Scientist: The target is an ArnR1-like winged helix-turn-helix domain-containing protein from a marine sediment metagenome.

Target sequence: MRDYLEHRSVENLVWHYQDALIRIKEGENATDLLPARVRRRLISLGIIRLGVGSPRSFVLTKKGREILAEETKDRIPGGPSPR

Starting 94-residue minibinder: PSPEGRRLIARARELLGELMAKVAGPAELGDEAWDLLDELVPVIVEAVAPEDRSSPGERKRLRQEVVSELFAAFDRRDPERLREIAERFLREVP

In silico complex, binder last:
């Protein structure tokens, strides 16, 4: 039951912030795209993490990239977000 | 609304009240507030589009609408907007 709620939480968060997450995947700075409380929730759920470069920036985790791909699979390539 | 619908409305309103209190308070919003928001969504969806009377596609589209509106209000820490959105959806309960 708790695992189901965590899975639902991840889907909803990724769906709502998909535009920002796509831009983070493409190299844009998460601190410019998302409020701190959203970033903390994404970190807590394992969707983003602090990268290793200098300067350090947030990057999508493997989990985050996989879930984002699943949540955006019906999106028209190069088109507007369905959101 | 049906007896099950009335039960889900009451549950949604309980969660909404706790969420609004968290959002209105001075404390930083943490996992407890996020968990309340994430529990509220499926309660509203089931109330408005019961699984035995709605297709998976209809329920998914409704969930996305509910998420889109509630998360935006949560981001802005706007408890009155959260209430307005939730109550608007709850008026659709069969």
């Amino acid at each position: 039951m708790r695992d189901y709620l965590e899975h639902r939480s991840v889907e909803n968060l990724v769906w709502h912030y998909q535009d920002a997450l796509i831009r983070i995947k493409e190299g844009e700075n998460a601190t410019d795209l998302l409020p701190a409380r959203v970033r903390r929730r994404l970190i807590s759920l394992g969707i983003i993490r602090l990268g290793v470069g200098s300067p350090r920036s947030f990057v999508l985790t493997k989990k985050g990239r996989e879930i984002l791909a699943e949540e955006t699979k019906d999106r028209i390539p190069g088109g507007p977000s369905p959101r | 609304p049906s007896p099950e619908g009335r039960r889900l409305i009451a549950r949604a309103r309980e969660l909404l009240g706790e969420l609004m209190a968290k959002v209105a308070g001075p404390a930083e919003l943490g996992d407890e507030a996020w968990d309340l928001l994430d529990e509220l969504v499926p309660v509203i969806v089931e109330a408005v589009a019961p699984e035995d009377r709605s297709s998976p596609g209809e329920r998914k589209r409704l969930r996305q609408e509910v998420v889109s509106e509630l998360f935006a209000a949560f981001d802005r820490r706007d408890p009155e907007r959260l209430r307005e959105i939730a109550e608007r959806f709850l008026r659709e309960v069969p």

How does the binder sit?

Colleague: The complexes are modelled and the binding outcomes predicted from them, so nothing here is measured. The binder's second helix lays Trp34 against the target's Leu13, Val38 and Arg41, while its Asp31, Asp35 and Asp38 form salt bridges with that arginine. Its third helix sets Val67 and Phe71 along the target helix bearing Asn12, Trp15 and His16.

Scientist: The first mutant changes the binder's phenylalanine 71, which touches the target's Asn12, Leu13 and His16, to tryptophan. Does that favour binding or disfavour it?

Colleague: Disfavours it, by prediction. Tryptophan keeps Asn12 and His16 and reaches Tyr17, but leaves Leu13. Despite new hydrogen bonds elsewhere, the larger ring probably fits this spot less well.

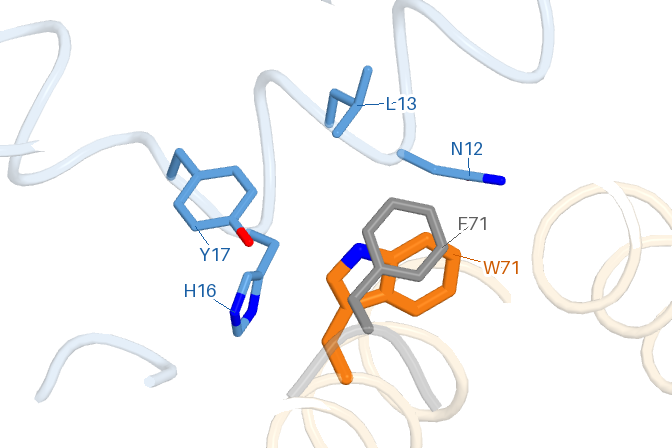
Phenylalanine 71 to tryptophan beside Asn12, Leu13, His16 and Tyr17, with the old side chain gray, the new one orange and target residues blue. The close-ups each come from a single predicted structure, whose polar contacts are dashed; a bond that most other predictions lack is treated as absent in the text.

Scientist: The binder's arginine 76 has no lasting target contact. Might changing it to glutamate be expected to weaken binding?

Colleague: No; binding should be similar. The glutamate only grazes the target's Arg37, apparently too little for the opposite charges to matter.

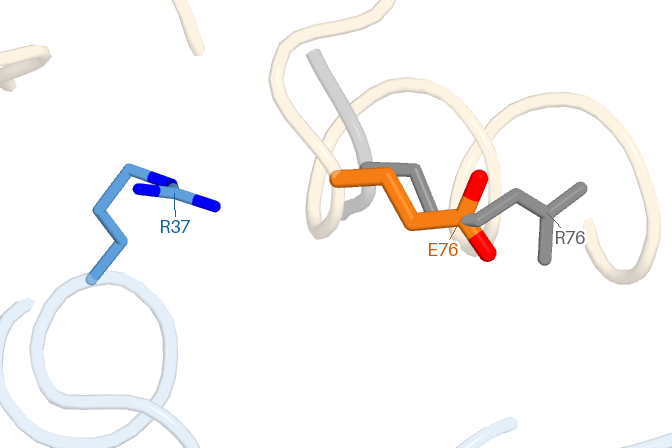
Arginine 76 to glutamate, with the target's Arg37.

Scientist: Does aspartate 35 to glutamate compromise binding? The aspartate forms a salt bridge with the target's Arg41.

Colleague: No, it's predicted to match the incumbent, our best design so far. The longer acid hardly meets Arg41, but the binder's Asp31 and Asp38 still pair with it, which may cushion the loss.

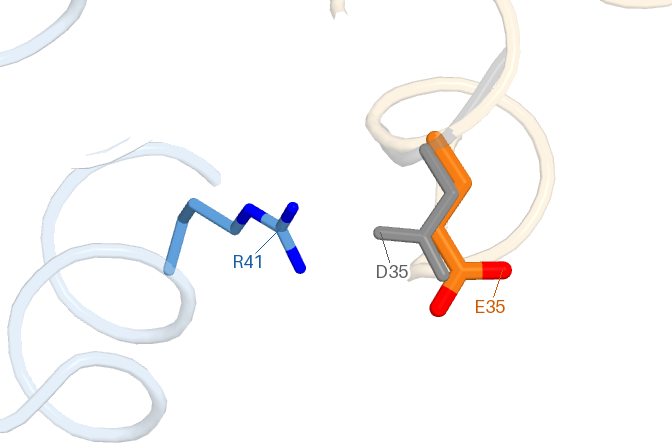
Aspartate 35 to glutamate, with the target's Arg41.

Scientist: Leucine 29, in a binder loop, rests against the target's Arg37. True or false: leucine 29 to lysine changes binding very little.

Colleague: False; predicted binding improves, and this becomes the incumbent. Lysine only brushes the target's Arg40. Elsewhere, the binder's Asp31 settles against Arg41, and its Arg77 comes near the like-charged Arg37. The benefit may be indirect, since the lysine's own contacts don't explain it.

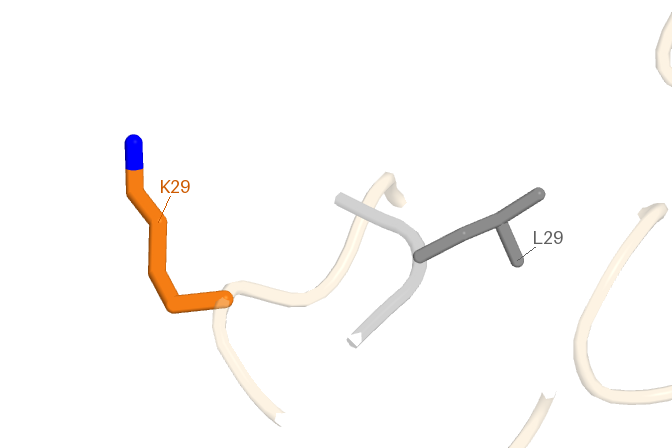
Leucine 29 to lysine, with the earlier binder laid onto the new pose and no target residue near enough to draw.

Scientist: Glutamate 18, in the binder's first helix, makes no steady contact. Is binding preserved with glutamate 18 to arginine?

Colleague: Yes, essentially preserved in the prediction. Arginine doesn't engage the target either, so the charge reversal is probably too remote to count.

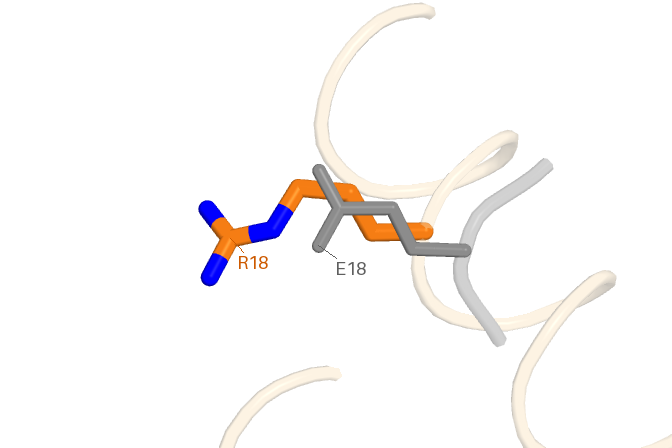
Glutamate 18 to arginine, with no target residue near enough to draw.

Scientist: The binder's arginine 77 lies against the target's Arg37, positive beside positive. Does arginine 77 to aspartate favour binding or disfavour it?

Colleague: The prediction disfavours it. Aspartate does form a salt bridge with Arg37, and the binder's Val67 gains contact with Trp15, but Asp31 no longer nestles against Arg41. Perhaps the long arginine's packing is worth more than an exposed charge pair, though the contacts don't settle that.

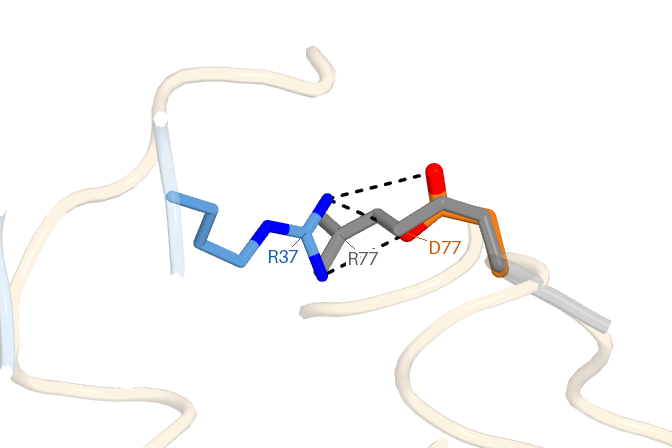
Arginine 77 to aspartate, with the target's Arg37.

Scientist: Back to phenylalanine 71, against the target's Asn12, Leu13 and His16. Might changing it to tyrosine be expected to weaken binding?

Colleague: No; it should bind about as well. Tyrosine keeps the same partners, presumably because it offers the same ring and there is room for its hydroxyl. The incumbent keeps phenylalanine.

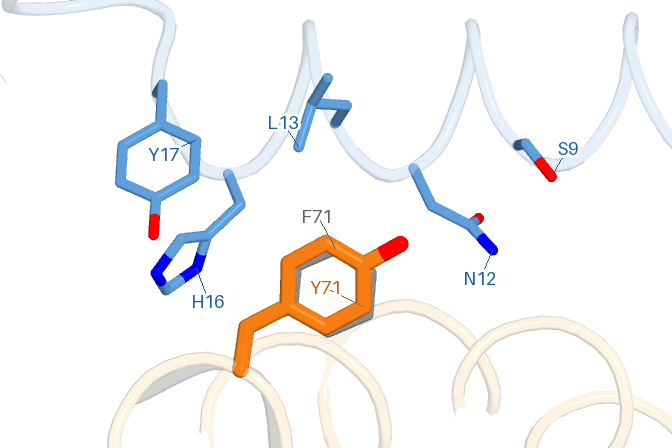
Phenylalanine 71 to tyrosine, with the target's Ser9, Asn12, Leu13, His16 and Tyr17.

Scientist: Aspartate 38 hydrogen-bonds to the target's Ser9 and pairs with its Arg41. Does aspartate 38 to histidine compromise binding?

Colleague: No, the two are level in the prediction. Histidine keeps the Ser9 bond and touches Leu13, but gives up the salt bridge. The pose shifts: the binder's Asp31 also loses Arg41, while its Arg63 pairs with the target's Glu71. Gains and losses seem to cancel.

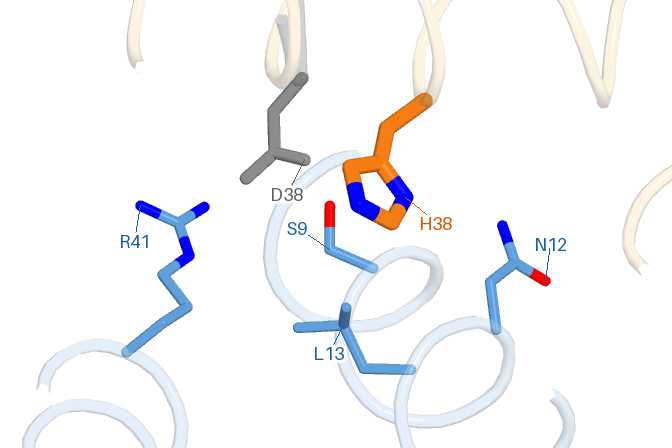
Aspartate 38 to histidine, with the target's Ser9, Asn12, Leu13 and Arg41.

Scientist: Valine 67 sits against the target's Asn12. True or false: valine 67 to glutamate changes binding very little.

Colleague: False; predicted binding deteriorates sharply. The mutant has no reliable placement on the target, so there are no new contacts to read. A charge probably can't shed its water cheaply in the space a small hydrophobic group fills.

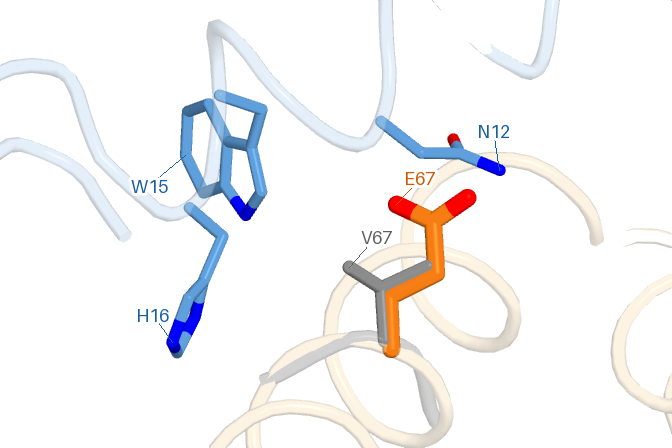
Valine 67 to glutamate, with the mutant laid onto the earlier design's pose beside the target's Asn12, Trp15 and His16.

Scientist: Proline 42, in the binder's second helix, just skims the target's Leu5. Is binding preserved with proline 42 to histidine?

Colleague: Preserved and greatly improved, by prediction, so this is the new incumbent, with Lys29 retained. Histidine lies against the target's Arg8. The binder's Glu39 gains a salt bridge to Arg8, and its Arg63 no longer crowds that positive charge. Asp38 also bonds to the target's Asn12, and Trp34 reaches Arg37. The ring likely gives Arg8 a surface to rest on, and removing proline may also regularize the helix.

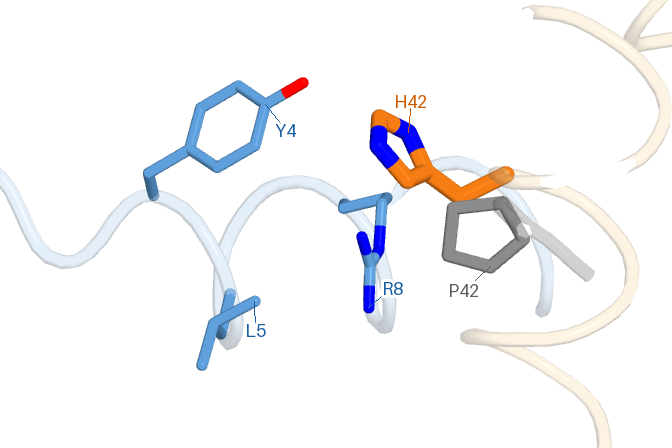
Proline 42 to histidine, with the target's Tyr4, Leu5 and Arg8.

Scientist: Valine 67 now touches the target's Asn12 and Trp15. Does valine 67 to aspartate favour binding or disfavour it?

Colleague: It strongly disfavours predicted binding, and again no trustworthy pose emerges. With a shorter acid faring like the longer one, burying a negative charge looks the likelier problem than length.

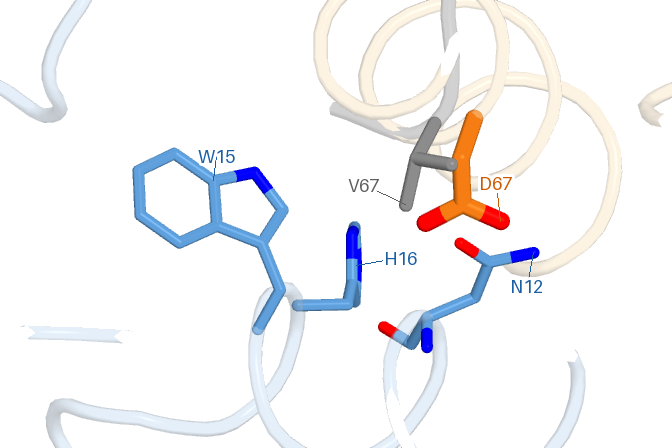
Valine 67 to aspartate, with the target's Asn12, Trp15 and His16.

Scientist: Arginine 63 pairs with the target's Glu11 and hydrogen-bonds to its Asn12. Might arginine 63 to glutamate be expected to bind more poorly?

Colleague: Yes, poorer binding is expected. Glutamate keeps the Asn12 bond but trades Glu11 for Arg8. The binder's Glu39 loses its own bridge to Arg8, and Asp38 its bond to Asn12. The new acid seems to compete for a partner already taken, and a fresh bridge from Lys60 to the target's Glu71 doesn't compensate.

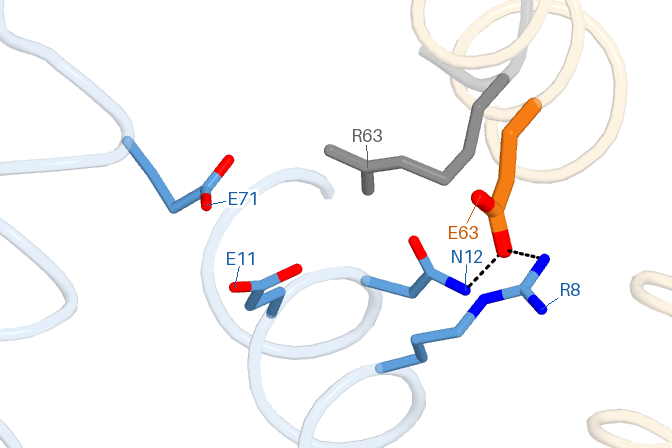
Arginine 63 to glutamate, with the target's Arg8, Glu11, Asn12 and Glu71.

Scientist: Glutamate 28, in a binder loop, now only grazes the target's Arg40. Does glutamate 28 to aspartate compromise binding?

Colleague: No, it's predicted to match the incumbent. Aspartate keeps the charge and the same faint contact, so little seems to be at stake.

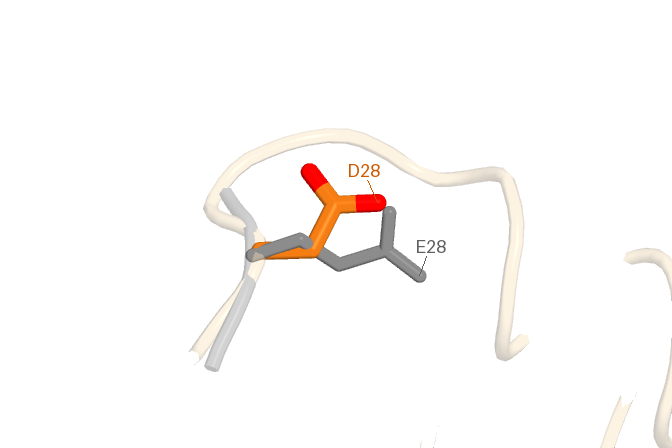
Glutamate 28 to aspartate, with no target residue near enough to draw.

Scientist: Aspartate 35 still pairs with the target's Arg41. True or false: on this incumbent, aspartate 35 to glutamate changes binding very little.

Colleague: True, as modelled. The salt bridge again fades to a glancing contact, suggesting it is dispensable while the neighbouring acids remain.

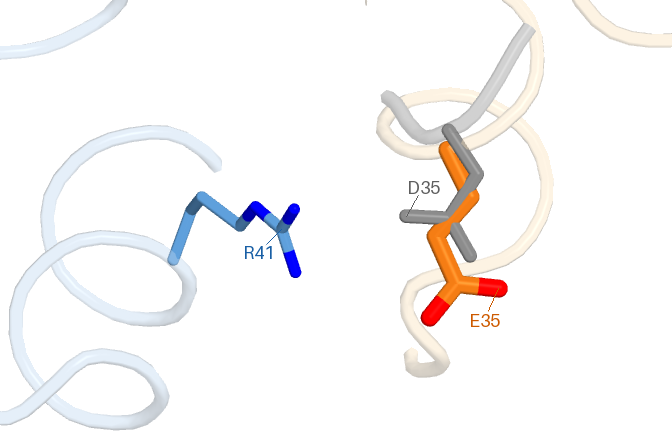
Aspartate 35 to glutamate in the His42 design, with the target's Arg41.

Scientist: Alanine 72 scarcely reaches the target's His16. Is binding preserved with alanine 72 to glycine?

Colleague: Yes, predicted binding is essentially preserved. The marginal contact persists, so the methyl group probably adds little. Glycine can loosen a helix, but no cost shows here.

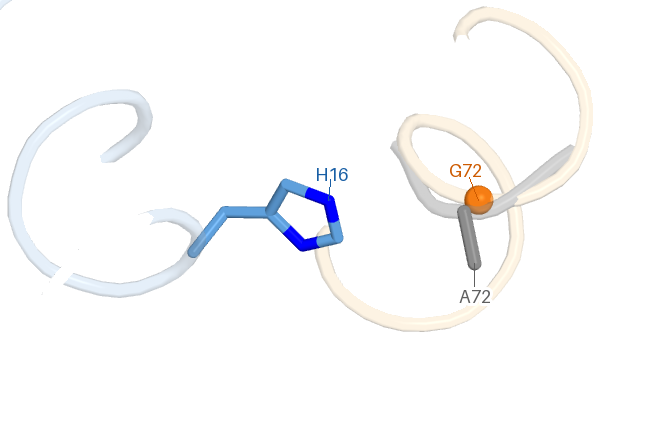
Alanine 72 to glycine, with the target's His16.

Scientist: Phenylalanine 71 still touches the target's Asn12, Leu13 and His16. Does phenylalanine 71 to leucine favour binding or disfavour it?

Colleague: Disfavours it heavily, by prediction. Leucine keeps Leu13 and His16 but misses Asn12. The binder's Val67 also loses Trp15, and its Asp75 loses a hydrogen bond to His16. Together with tyrosine and tryptophan, this suggests that a flat, six-membered ring spans the site best, and being hydrophobic isn't enough.

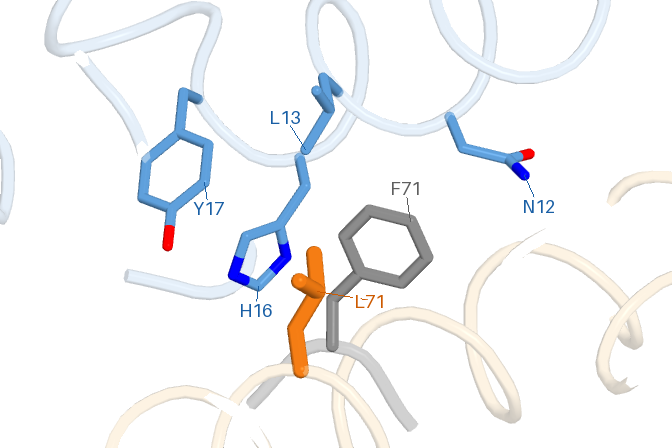
Phenylalanine 71 to leucine, with the target's Asn12, Leu13, His16 and Tyr17.

Scientist: Which design is best overall?

Colleague: The one carrying just two replacements, leucine 29 to lysine and proline 42 to histidine. It is predicted to bind far better than the start, with a confidently modelled interface.

Final sequence: PSPEGRRLIARARELLGELMAKVAGPAEKGDEAWDLLDELVHVIVEAVAPEDRSSPGERKRLRQEVVSELFAAFDRRDPERLREIAERFLREVP

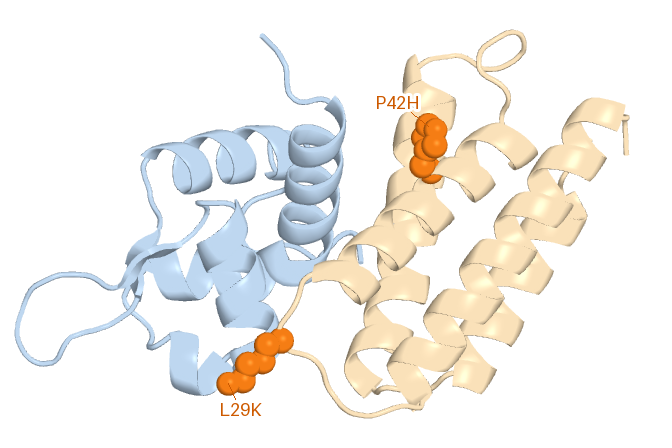
The final complex, with the target pale blue, the binder pale orange and the side chains that differ from the start as orange spheres.

Scientist: So what does this target want from a binder?

Colleague: The predictions favour a snug fit along its helix from Arg8 to Tyr17. That means phenylalanine or tyrosine at binder position 71, an uncharged side chain such as valine at 67, histidine at 42 against Arg8 with Glu39 alongside, and arginine at 63 for Glu11 and Asn12. Trp34, never varied, covers the target's Leu13, Arg37, Val38 and Arg41. Binder acids surround Arg41, though the bridges from 35 and 38 each appear expendable. Lysine is preferred to leucine at 29, while the replacements at 18, 28, 72 and 76 make little difference.

Above all, the predictions argue against acids at 67 and leucine at 71, and less sharply against tryptophan at 71, glutamate at 63 and aspartate at 77. Those last two each make a new salt bridge and still lower predicted binding, so judge a charge pair by what it displaces as well.